# Stepwise substitutions in a minibinder against a Thermotogales GCN5-related N-acetyltransferase

The target is a GCN5-related N-acetyltransferase from Thermotogales, or possibly one domain of it: MRVRVIFFEGGSDLMEKAFEIRRKVFIEEQKVSEEDELDGKDPESLHALLEVNGKYVGVSRIRRIGKGIFKIERVAILKEERGKGYGRFLMKEVERELVSRGAKKLVLNAQIQVKGFYERLGYEVKGEIFYEANIPHVRMEKVVER

The starting design is a 64-residue minibinder: MNRVFSEILRAYIIMQLFGFSREEADRVFRAFEEAVKEDPEHEEENRRLLERLKKEYYREMFGE

The predicted pose of the binder on its target:
């Protein structure tokens, strides 16, 4: 079994593969509008593709939002590949890559209902609860450099 | 648009990605029962979704 994560910038030919996965998971499955999903930030972003046995099955987008501060967004695994540990693997490989790129702090927003998972990955709640669609969310941060 | 519907699906996908325990899943589904009530315009649609996802998750993840 070959499992790896490929990193690329928004101008890469690999962006079409990332968009295919994001369309299936966010637009088709999660019912996010195209306007919200395609927000114009992909060209300036770093992207990750999870490859398993030659097939692209997972994706993430990363944005630098300050000196040494990276926000992890749009994490997805194709439905048929879930429950196999790939989500955790993808997150760990993204974190490792960002540390190599000078990350000092990693940021994400999480629904409160699922924050416990990110806490197990070393993220801590930062700031006040905010609501979107009556669902509570929090910003979560992980310090990754000393 | 039905944003609660999308948020339920988002949480569900996260649960599948990371394999939430029965106790963790119970808490997520219970919290969304509250959110469903706070959106009366879409309440019936959201309740049907939540019930379907509960059955699916317990069946697939816990063999029920």
């Amino acid at each position: 079994m070959r499992v790896r994560v490929i990193f690329f910038e928004g101008g890469s030919d690999l962006m079409e593969k990332a968009f295919e996965i994001r369309r299936k998971v966010f637009i088709e499955e999660q019912k996010v509008s195209e306007e919200d999903e395609l927000d114009g930030k992909d060209p300036e972003s770093l992207h990750a593709l999870l490859e398993v046995n030659g097939k692209y099955v997972g994706v993430s987008r990363i944005r630098r939002i300050g000196k040494g501060i990276f926000k992890i967004e749009r994490v997805a695994i194709l439905k048929e590949e879930r429950g196999k540990g790939y989500g955790r693997f993808l997150m760990k490989e993204v974190e490792r890559e960002l540390v190599s790129r000078g990350a000092k702090k990693l940021v994400l927003n999480a629904q409160i209902q699922v924050k416990g998972f990110y806490e197990r990955l070393g993220y801590e709640v930062k700031g006040e609860i905010f609501y979107e669609a009556n669902i509570p969310h929090v910003r979560m941060e992980k310090v990754v450099e000393r | 648009m039905n944003r609660v519907f999308s948020e339920i699906l988002r949480a569900y996908i996260i649960m599948q990605l990371f394999g939430f325990s029965r106790e963790e899943a119970d808490r997520v589904f219970r919290a969304f029962e509250e959110a469903v009530k706070e959106d009366p315009e879409h309440e019936e649609e959201n309740r049907r979704l939540l019930e379907r996802l509960k059955k699916e998750y317990y069946r697939e993840m816990f063999g029920e």

The binder lays its first helix across the site. The early turns meet target Q30, K31, Q111 and I135, while the far end reaches target I77, R82, M91 and F117. A short loop leads into the second helix, which passes target R120 and Q113.

All structures here are computed, and every verdict on binding comes from a prediction rather than a measurement. Each mutant is built on and compared with the current lead, the best design so far.

## E7N and V28L

In the first helix, binder E7 hydrogen-bonds to target Q111 and H137, rests on I135 and lies near the like charge of E132. In the second, binder V28 touches target Q113. The predicted effect of E7N with V28L is to weaken binding greatly.

The mutant cannot be placed reliably on the target. The shorter asparagine may miss the glutamate's partners, but either substitution could be responsible.

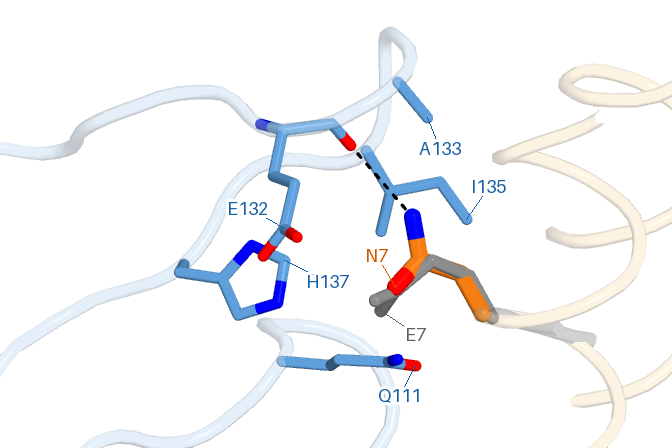
Binder E7N, with the old side chain in gray, the new one in orange, and target Q111, E132, I135 and H137 in blue. The close-ups each come from a single predicted structure, whose polar contacts are dashed; only those that persist from model to model count as bonds in the text.

## A11N and F18M

Binder A11 hydrogen-bonds through its backbone to target Q111, and binder F18 sits among target G87, R88, M91 and F117. Predicted binding by the A11N and F18M mutant trails far behind that of the current lead.

No dependable model of the complex emerges. Asparagine might crowd a spot suited to alanine, or flexible methionine might replace a flat ring poorly.

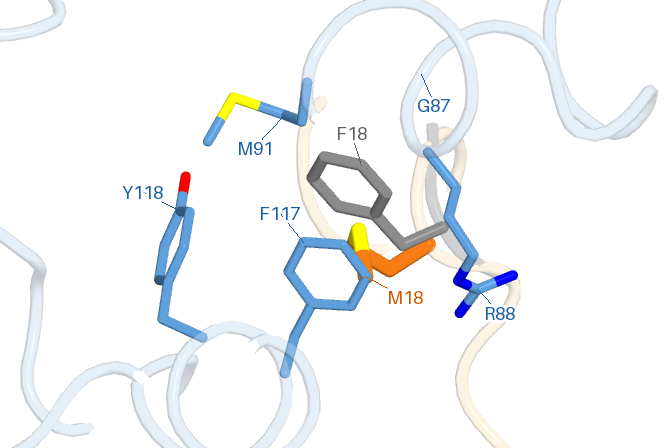
Binder F18M, with the mutant laid onto the earlier design's pose, beside target G87, R88, M91 and F117.

## G19E

Binder G19, in the loop after the first helix, has no lasting contact with the target. If the binder undergoes G19E, its complex is expected to form far more readily.

The glutamate lies against target G83 and hydrogen-bonds to the backbone of G85. Binder F18 also reaches target Y118, while binder Q16 loses a backbone bond to target G83. Glycine-rich loops leave their backbone accessible, and engaging this one probably explains the gain. This mutant becomes the current lead.

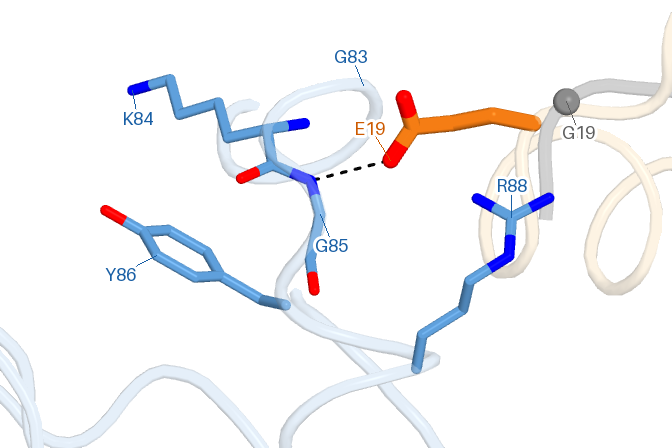
Binder G19E beside target G83, K84, G85 and Y86.

## F18I and E38D

Binder F18 nestles among target G87, R88, M91, F117 and Y118, whereas binder E38, in the second helix, only grazes target N134. What F18I and E38D do to predicted binding is weaken it sharply.

The bound arrangement is too uncertain to interpret. Losing the well-surrounded aromatic ring seems the likelier cause, although the pairing leaves that unproven.

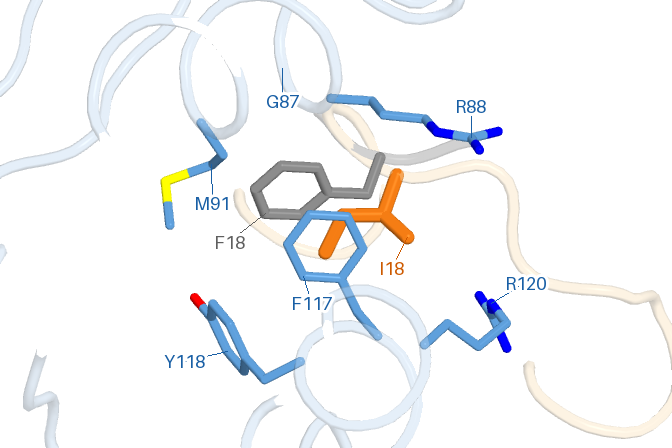
Binder F18I among target R88, M91, F117 and Y118.

## I13E and V28Y

Binder I13, midway along the first helix, contacts target V25, E29, Q30 and R82, and binder V28 touches target Q113. Computed binding with I13E and V28Y falls well short of the current lead's.

The glutamate hydrogen-bonds to target Q30 and the I77 backbone and still meets R82, but no longer V25 or E29. The tyrosine merely brushes target Q113. Partly burying a charge may cost more than the new bonds repay, though the bulky tyrosine could contribute.

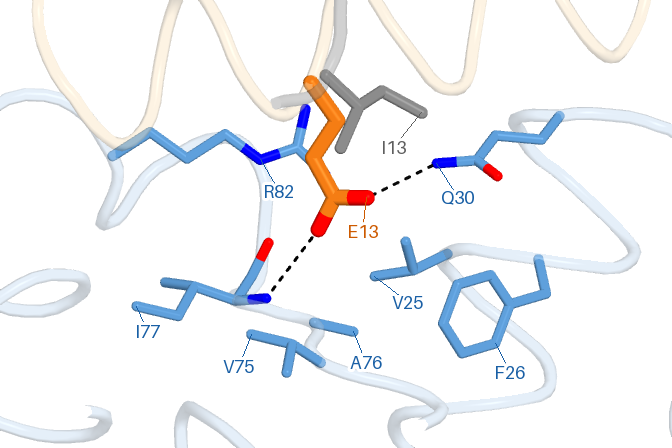
Binder I13E near target V25, Q30, I77 and R82.

## F20L

From the binder's loop, F20 leans on target V114 and F117. With F20L, the complex is predicted to form less readily.

Leucine finds no stable contact, although binder V28 now touches target V114. Hydrophobicity alone seems insufficient here, and the ring's reach probably matters.

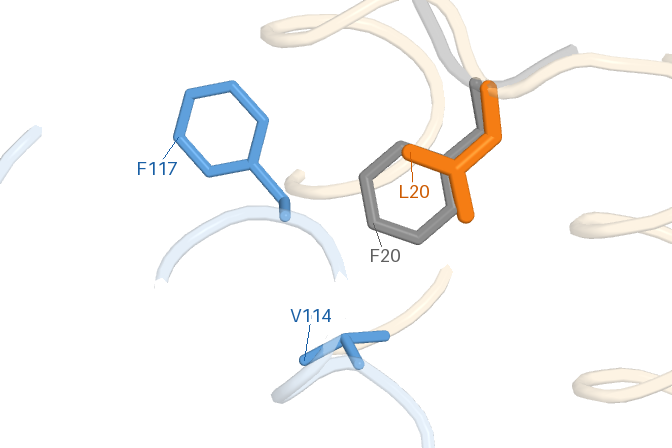
Binder F20L opposite target V114 and F117.

## L9A and E38L

Binder L9, in the first helix, lies against target Q30 and K31, while binder E38 skims target N134. Together, L9A and E38L weaken modelled binding substantially.

Alanine keeps only target Q30, and the new leucine remains peripheral. Binder R10, L17 and F18 also lose contacts, so trimming position 9 may unsettle the whole helix, though its effect is not isolated.

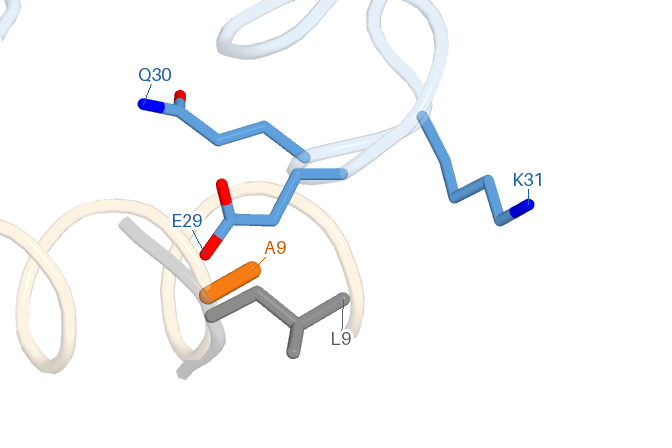
Binder L9A beside target E29, Q30 and K31.

## L17I

Near the end of the first helix, binder L17 touches target I77 and G87. Predicted binding by the L17I mutant far surpasses that of the current lead.

Isoleucine settles against target A76, I77 and R82. Contacts shift elsewhere too, with binder E24 gaining packing against target R120 and binder I14 leaving target V114. The two side chains are isomers, so the benefit probably comes from shape, with earlier branching fitting this target loop better. L17I joins G19E in the current lead.

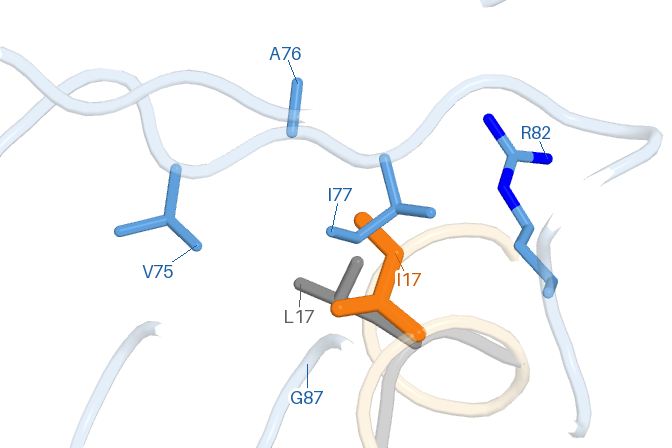
Binder L17I among target A76, I77, R82 and G87.

## L9I and R10N

Binder L9 contacts target Q30 and K31, and its neighbor R10 lies along target Q30 and Q111. If the binder takes on L9I and R10N, the complex is expected to form less readily.

Isoleucine touches target E29 and Q30, and asparagine hydrogen-bonds to target Q30 and Q111. Meanwhile, binder I13 loses target Q30, and binder E19 loses a bond to the target K84 backbone. The new bonds may come at the price of poorer seating further along.

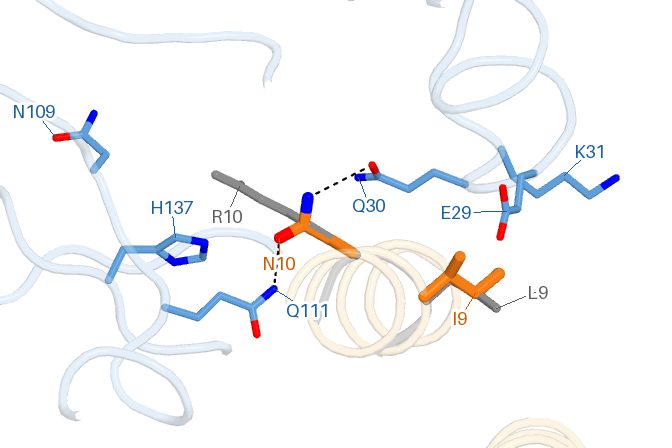
Binder R10N and L9I near target E29, Q30, K31 and Q111.

## S6L and R27E

Binder S6, early in the first helix, hydrogen-bonds to the target Q30 backbone. Binder R27, in the second, sits near the similarly positive target R120. What S6L and R27E do to predicted binding is strengthen it.

Leucine rests on target K31, and glutamate forms a salt bridge with target R120. Turning repulsion into attraction plausibly helps, as may the added nonpolar contact, but their shares cannot be separated. Both pass into the current lead.

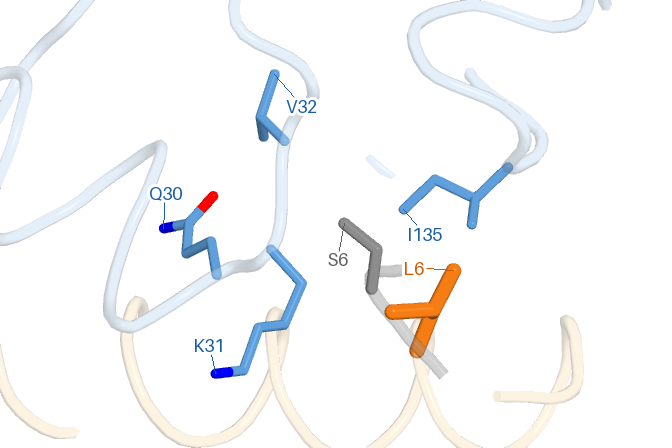
Binder S6L beside target Q30, K31 and V32.

## E7M

Binder E7 now hydrogen-bonds to target Q113, touches I135 and P136, and bonds through its own backbone to target Q111. Computed binding by the E7M mutant resembles that of the current lead, which stays unchanged.

Methionine gives up target Q113 but preserves the backbone bond and the contacts with target I135 and P136. The negative charge therefore appears dispensable.

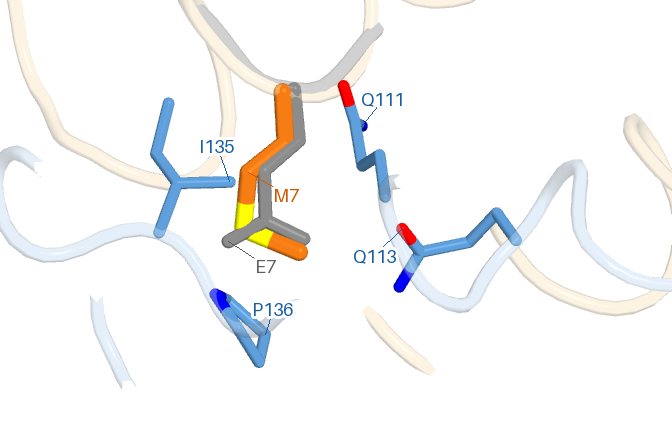
Binder E7M near target Q111, Q113, I135 and P136.

## I17Q

Binder I17 sits against target A76, I77 and R82. After I17Q, the complex is predicted to form about as readily, so isoleucine stays.

Glutamine keeps those contacts and adds hydrogen bonds to the backbone of target V75, I77 and G87, the last through its own backbone. These bonds may just offset the cost of taking an amide out of water.

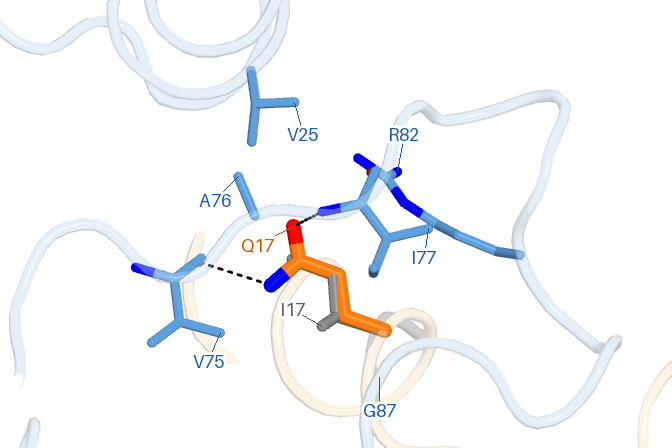
Binder I17Q among target V75, A76, I77, R82 and G87.

## I13F and I17N

Binder I13 now touches target E29 and Q30, and binder I17 meets target A76, I77 and R82. The modelled effect of I13F with I17N is weaker binding.

Phenylalanine spreads over target V25, F26, Q30, A76 and R82. Asparagine bonds to the target V75 and I77 backbone but packs only against A76, and binder Q16 loses its packing with target R82. The ring may crowd its neighbors, or asparagine may be too short to fill its space.

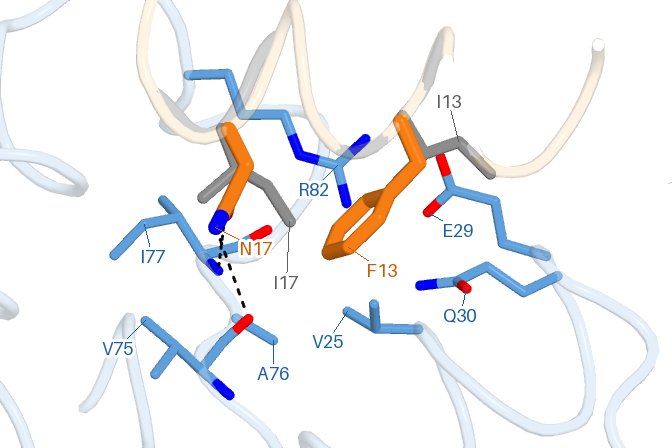
Binder I17N and I13F near target V25, Q30, A76, I77 and R82.

## I17Q and E19D

Binder I17 contacts target A76, I77 and R82, while binder E19 touches target G83 and bonds to the K84 and G85 backbone. Predicted binding with I17Q and E19D is close to the current lead's, and neither is adopted.

Glutamine behaves as it does alone. Aspartate bonds to the backbone of target G83 and G85, suggesting that a shorter side chain can also hold this loop.

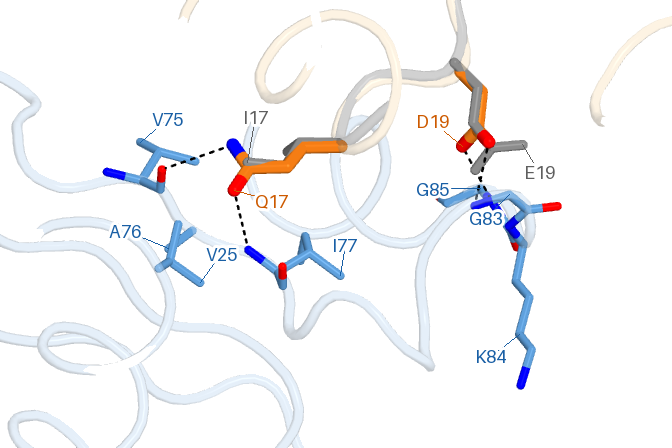
Binder I17Q and E19D beside target V75, I77, G83 and G85.

## I13V

Binder I13 rests on target E29 and Q30. If it undergoes I13V, the complex is expected to form about as readily, and the current lead stands.

Valine retains only target Q30, while binder R10 gains contacts with target Q30 and V32. A compact, branched nonpolar residue seems sufficient here.

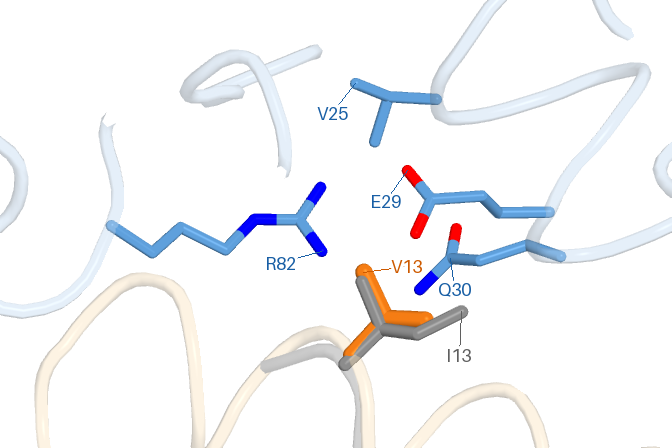
Binder I13V near target V25, E29, Q30 and R82.

## R3E and L6G

At the start of the first helix, binder R3 touches target Y131, and binder L6 touches target K31. What R3E and L6G do to computed binding is weaken it.

The glutamate meets target A133 instead, and glycine makes no persistent contact. Glycine both removes packing and tends to loosen helices, which could explain the decline, although the charge reversal may also count.

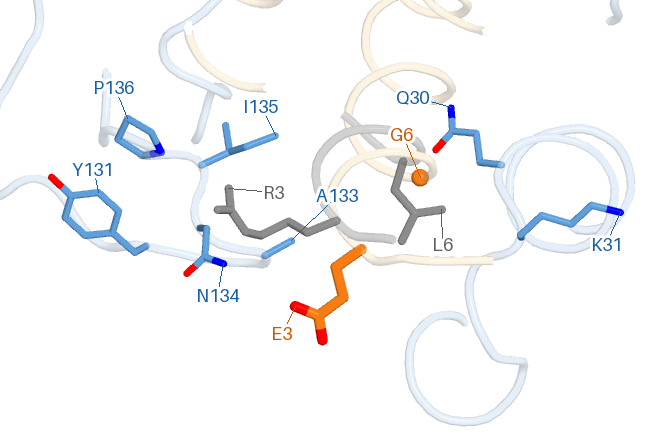
Binder R3E and L6G near target K31, Y131 and A133.

## E19T

Binder E19 lies on target G83 and bonds to the K84 and G85 backbone. Modelled binding by the E19T mutant is on a par with the current lead's, so glutamate remains.

Threonine still touches target G83 and bonds to the G85 backbone. Glutamate, aspartate and threonine share these contacts, which suggests that they matter more than charge.

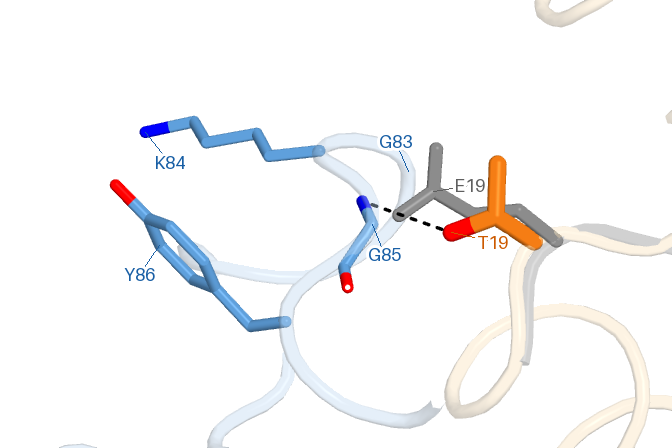
Binder E19T beside target G83, K84 and G85.

## E7V and E23D

Binder E7 engages target Q111, Q113, I135 and P136, and binder E23, in the second helix, forms a salt bridge with target R120. With E7V and E23D, the complex is predicted to form less readily.

Valine keeps the backbone bond and touches target Q111, E132 and I135. Aspartate loses hold of the target, though binder E24 picks up a bridge to target R120. Shorter reach at either position may be the cause.

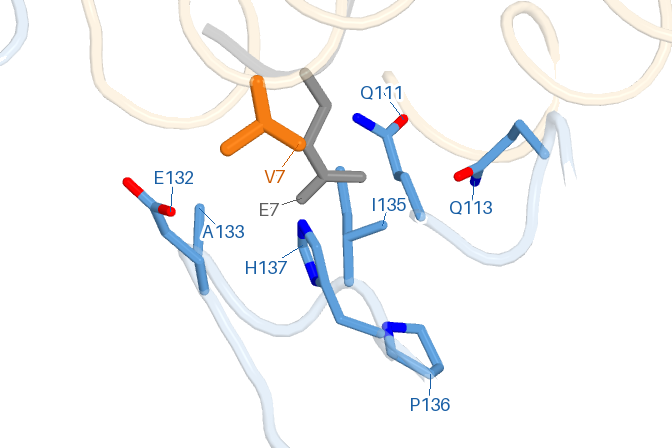
Binder E7V among target Q111, Q113, E132, I135 and P136.

## Q16E

Binder Q16, late in the first helix, lies against target R82 and hydrogen-bonds to it. Q16E leaves predicted binding essentially as it is and is not kept.

Glutamate preserves the packing and forms a salt bridge with target R82. Its stronger attraction to water may cancel the benefit of pairing charges.

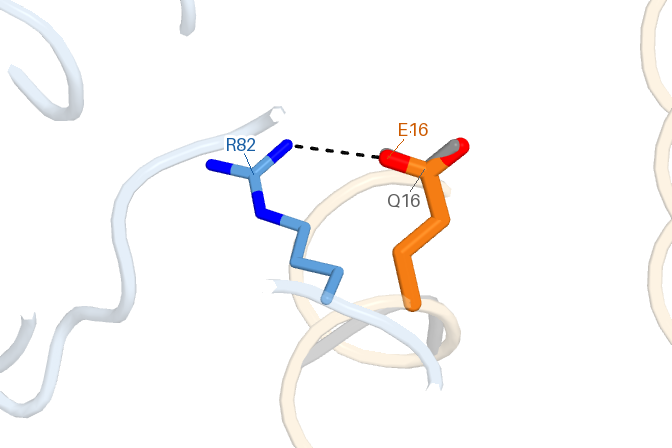
Binder Q16E beside target R82.

## The resulting design

The best design overall carries S6L, L17I, G19E and R27E: MNRVFLEILRAYIIMQIFEFSREEADEVFRAFEEAVKEDPEHEEENRRLLERLKKEYYREMFGE

Its interface is modelled with confidence, and its predicted binding is far stronger than that of the starting design.

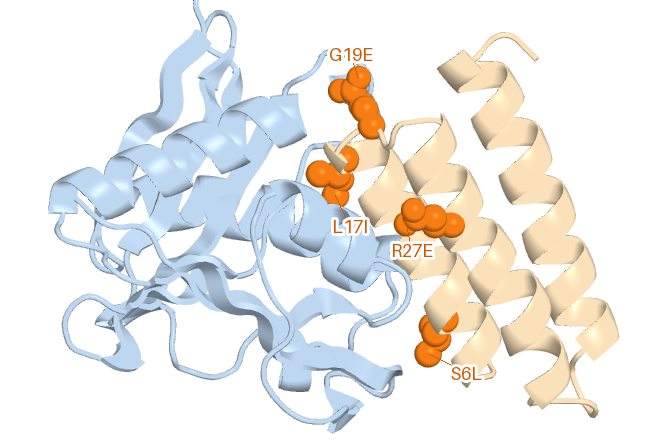
The whole final complex, with the target in pale blue, the binder in pale orange and the substituted side chains as orange spheres.

## What this target wants from a binder

The predictions favor a close fit where the binder's first helix ends and turns. Position 17 does best with isoleucine or glutamine against target A76, I77 and R82. Position 19 benefits from a side chain that hydrogen-bonds to the target G85 backbone, as glutamate, aspartate and threonine do. Phenylalanine is preferred at position 20, over target V114 and F117, and probably at position 18, beside target M91, although F18 is only replaced alongside other substitutions.

Evidence from paired substitutions also points to leucines at binder positions 6 and 9, near target K31, and glutamates at 23 and 27, facing target R120. Binder position 13 accepts isoleucine or valine, position 7 a long side chain such as glutamate or methionine, and position 16 glutamine or glutamate.

The predictions argue against losing the binder's aromatic rings at 18 and 20 or leaving glycine at 19. More tentatively, they disfavor charge or bulk at 13, short side chains at 6, 7, 9 and 10, and a positive charge near target R120. Extra hydrogen bonds or salt bridges do not by themselves ensure stronger predicted binding, especially when nearby packing is lost.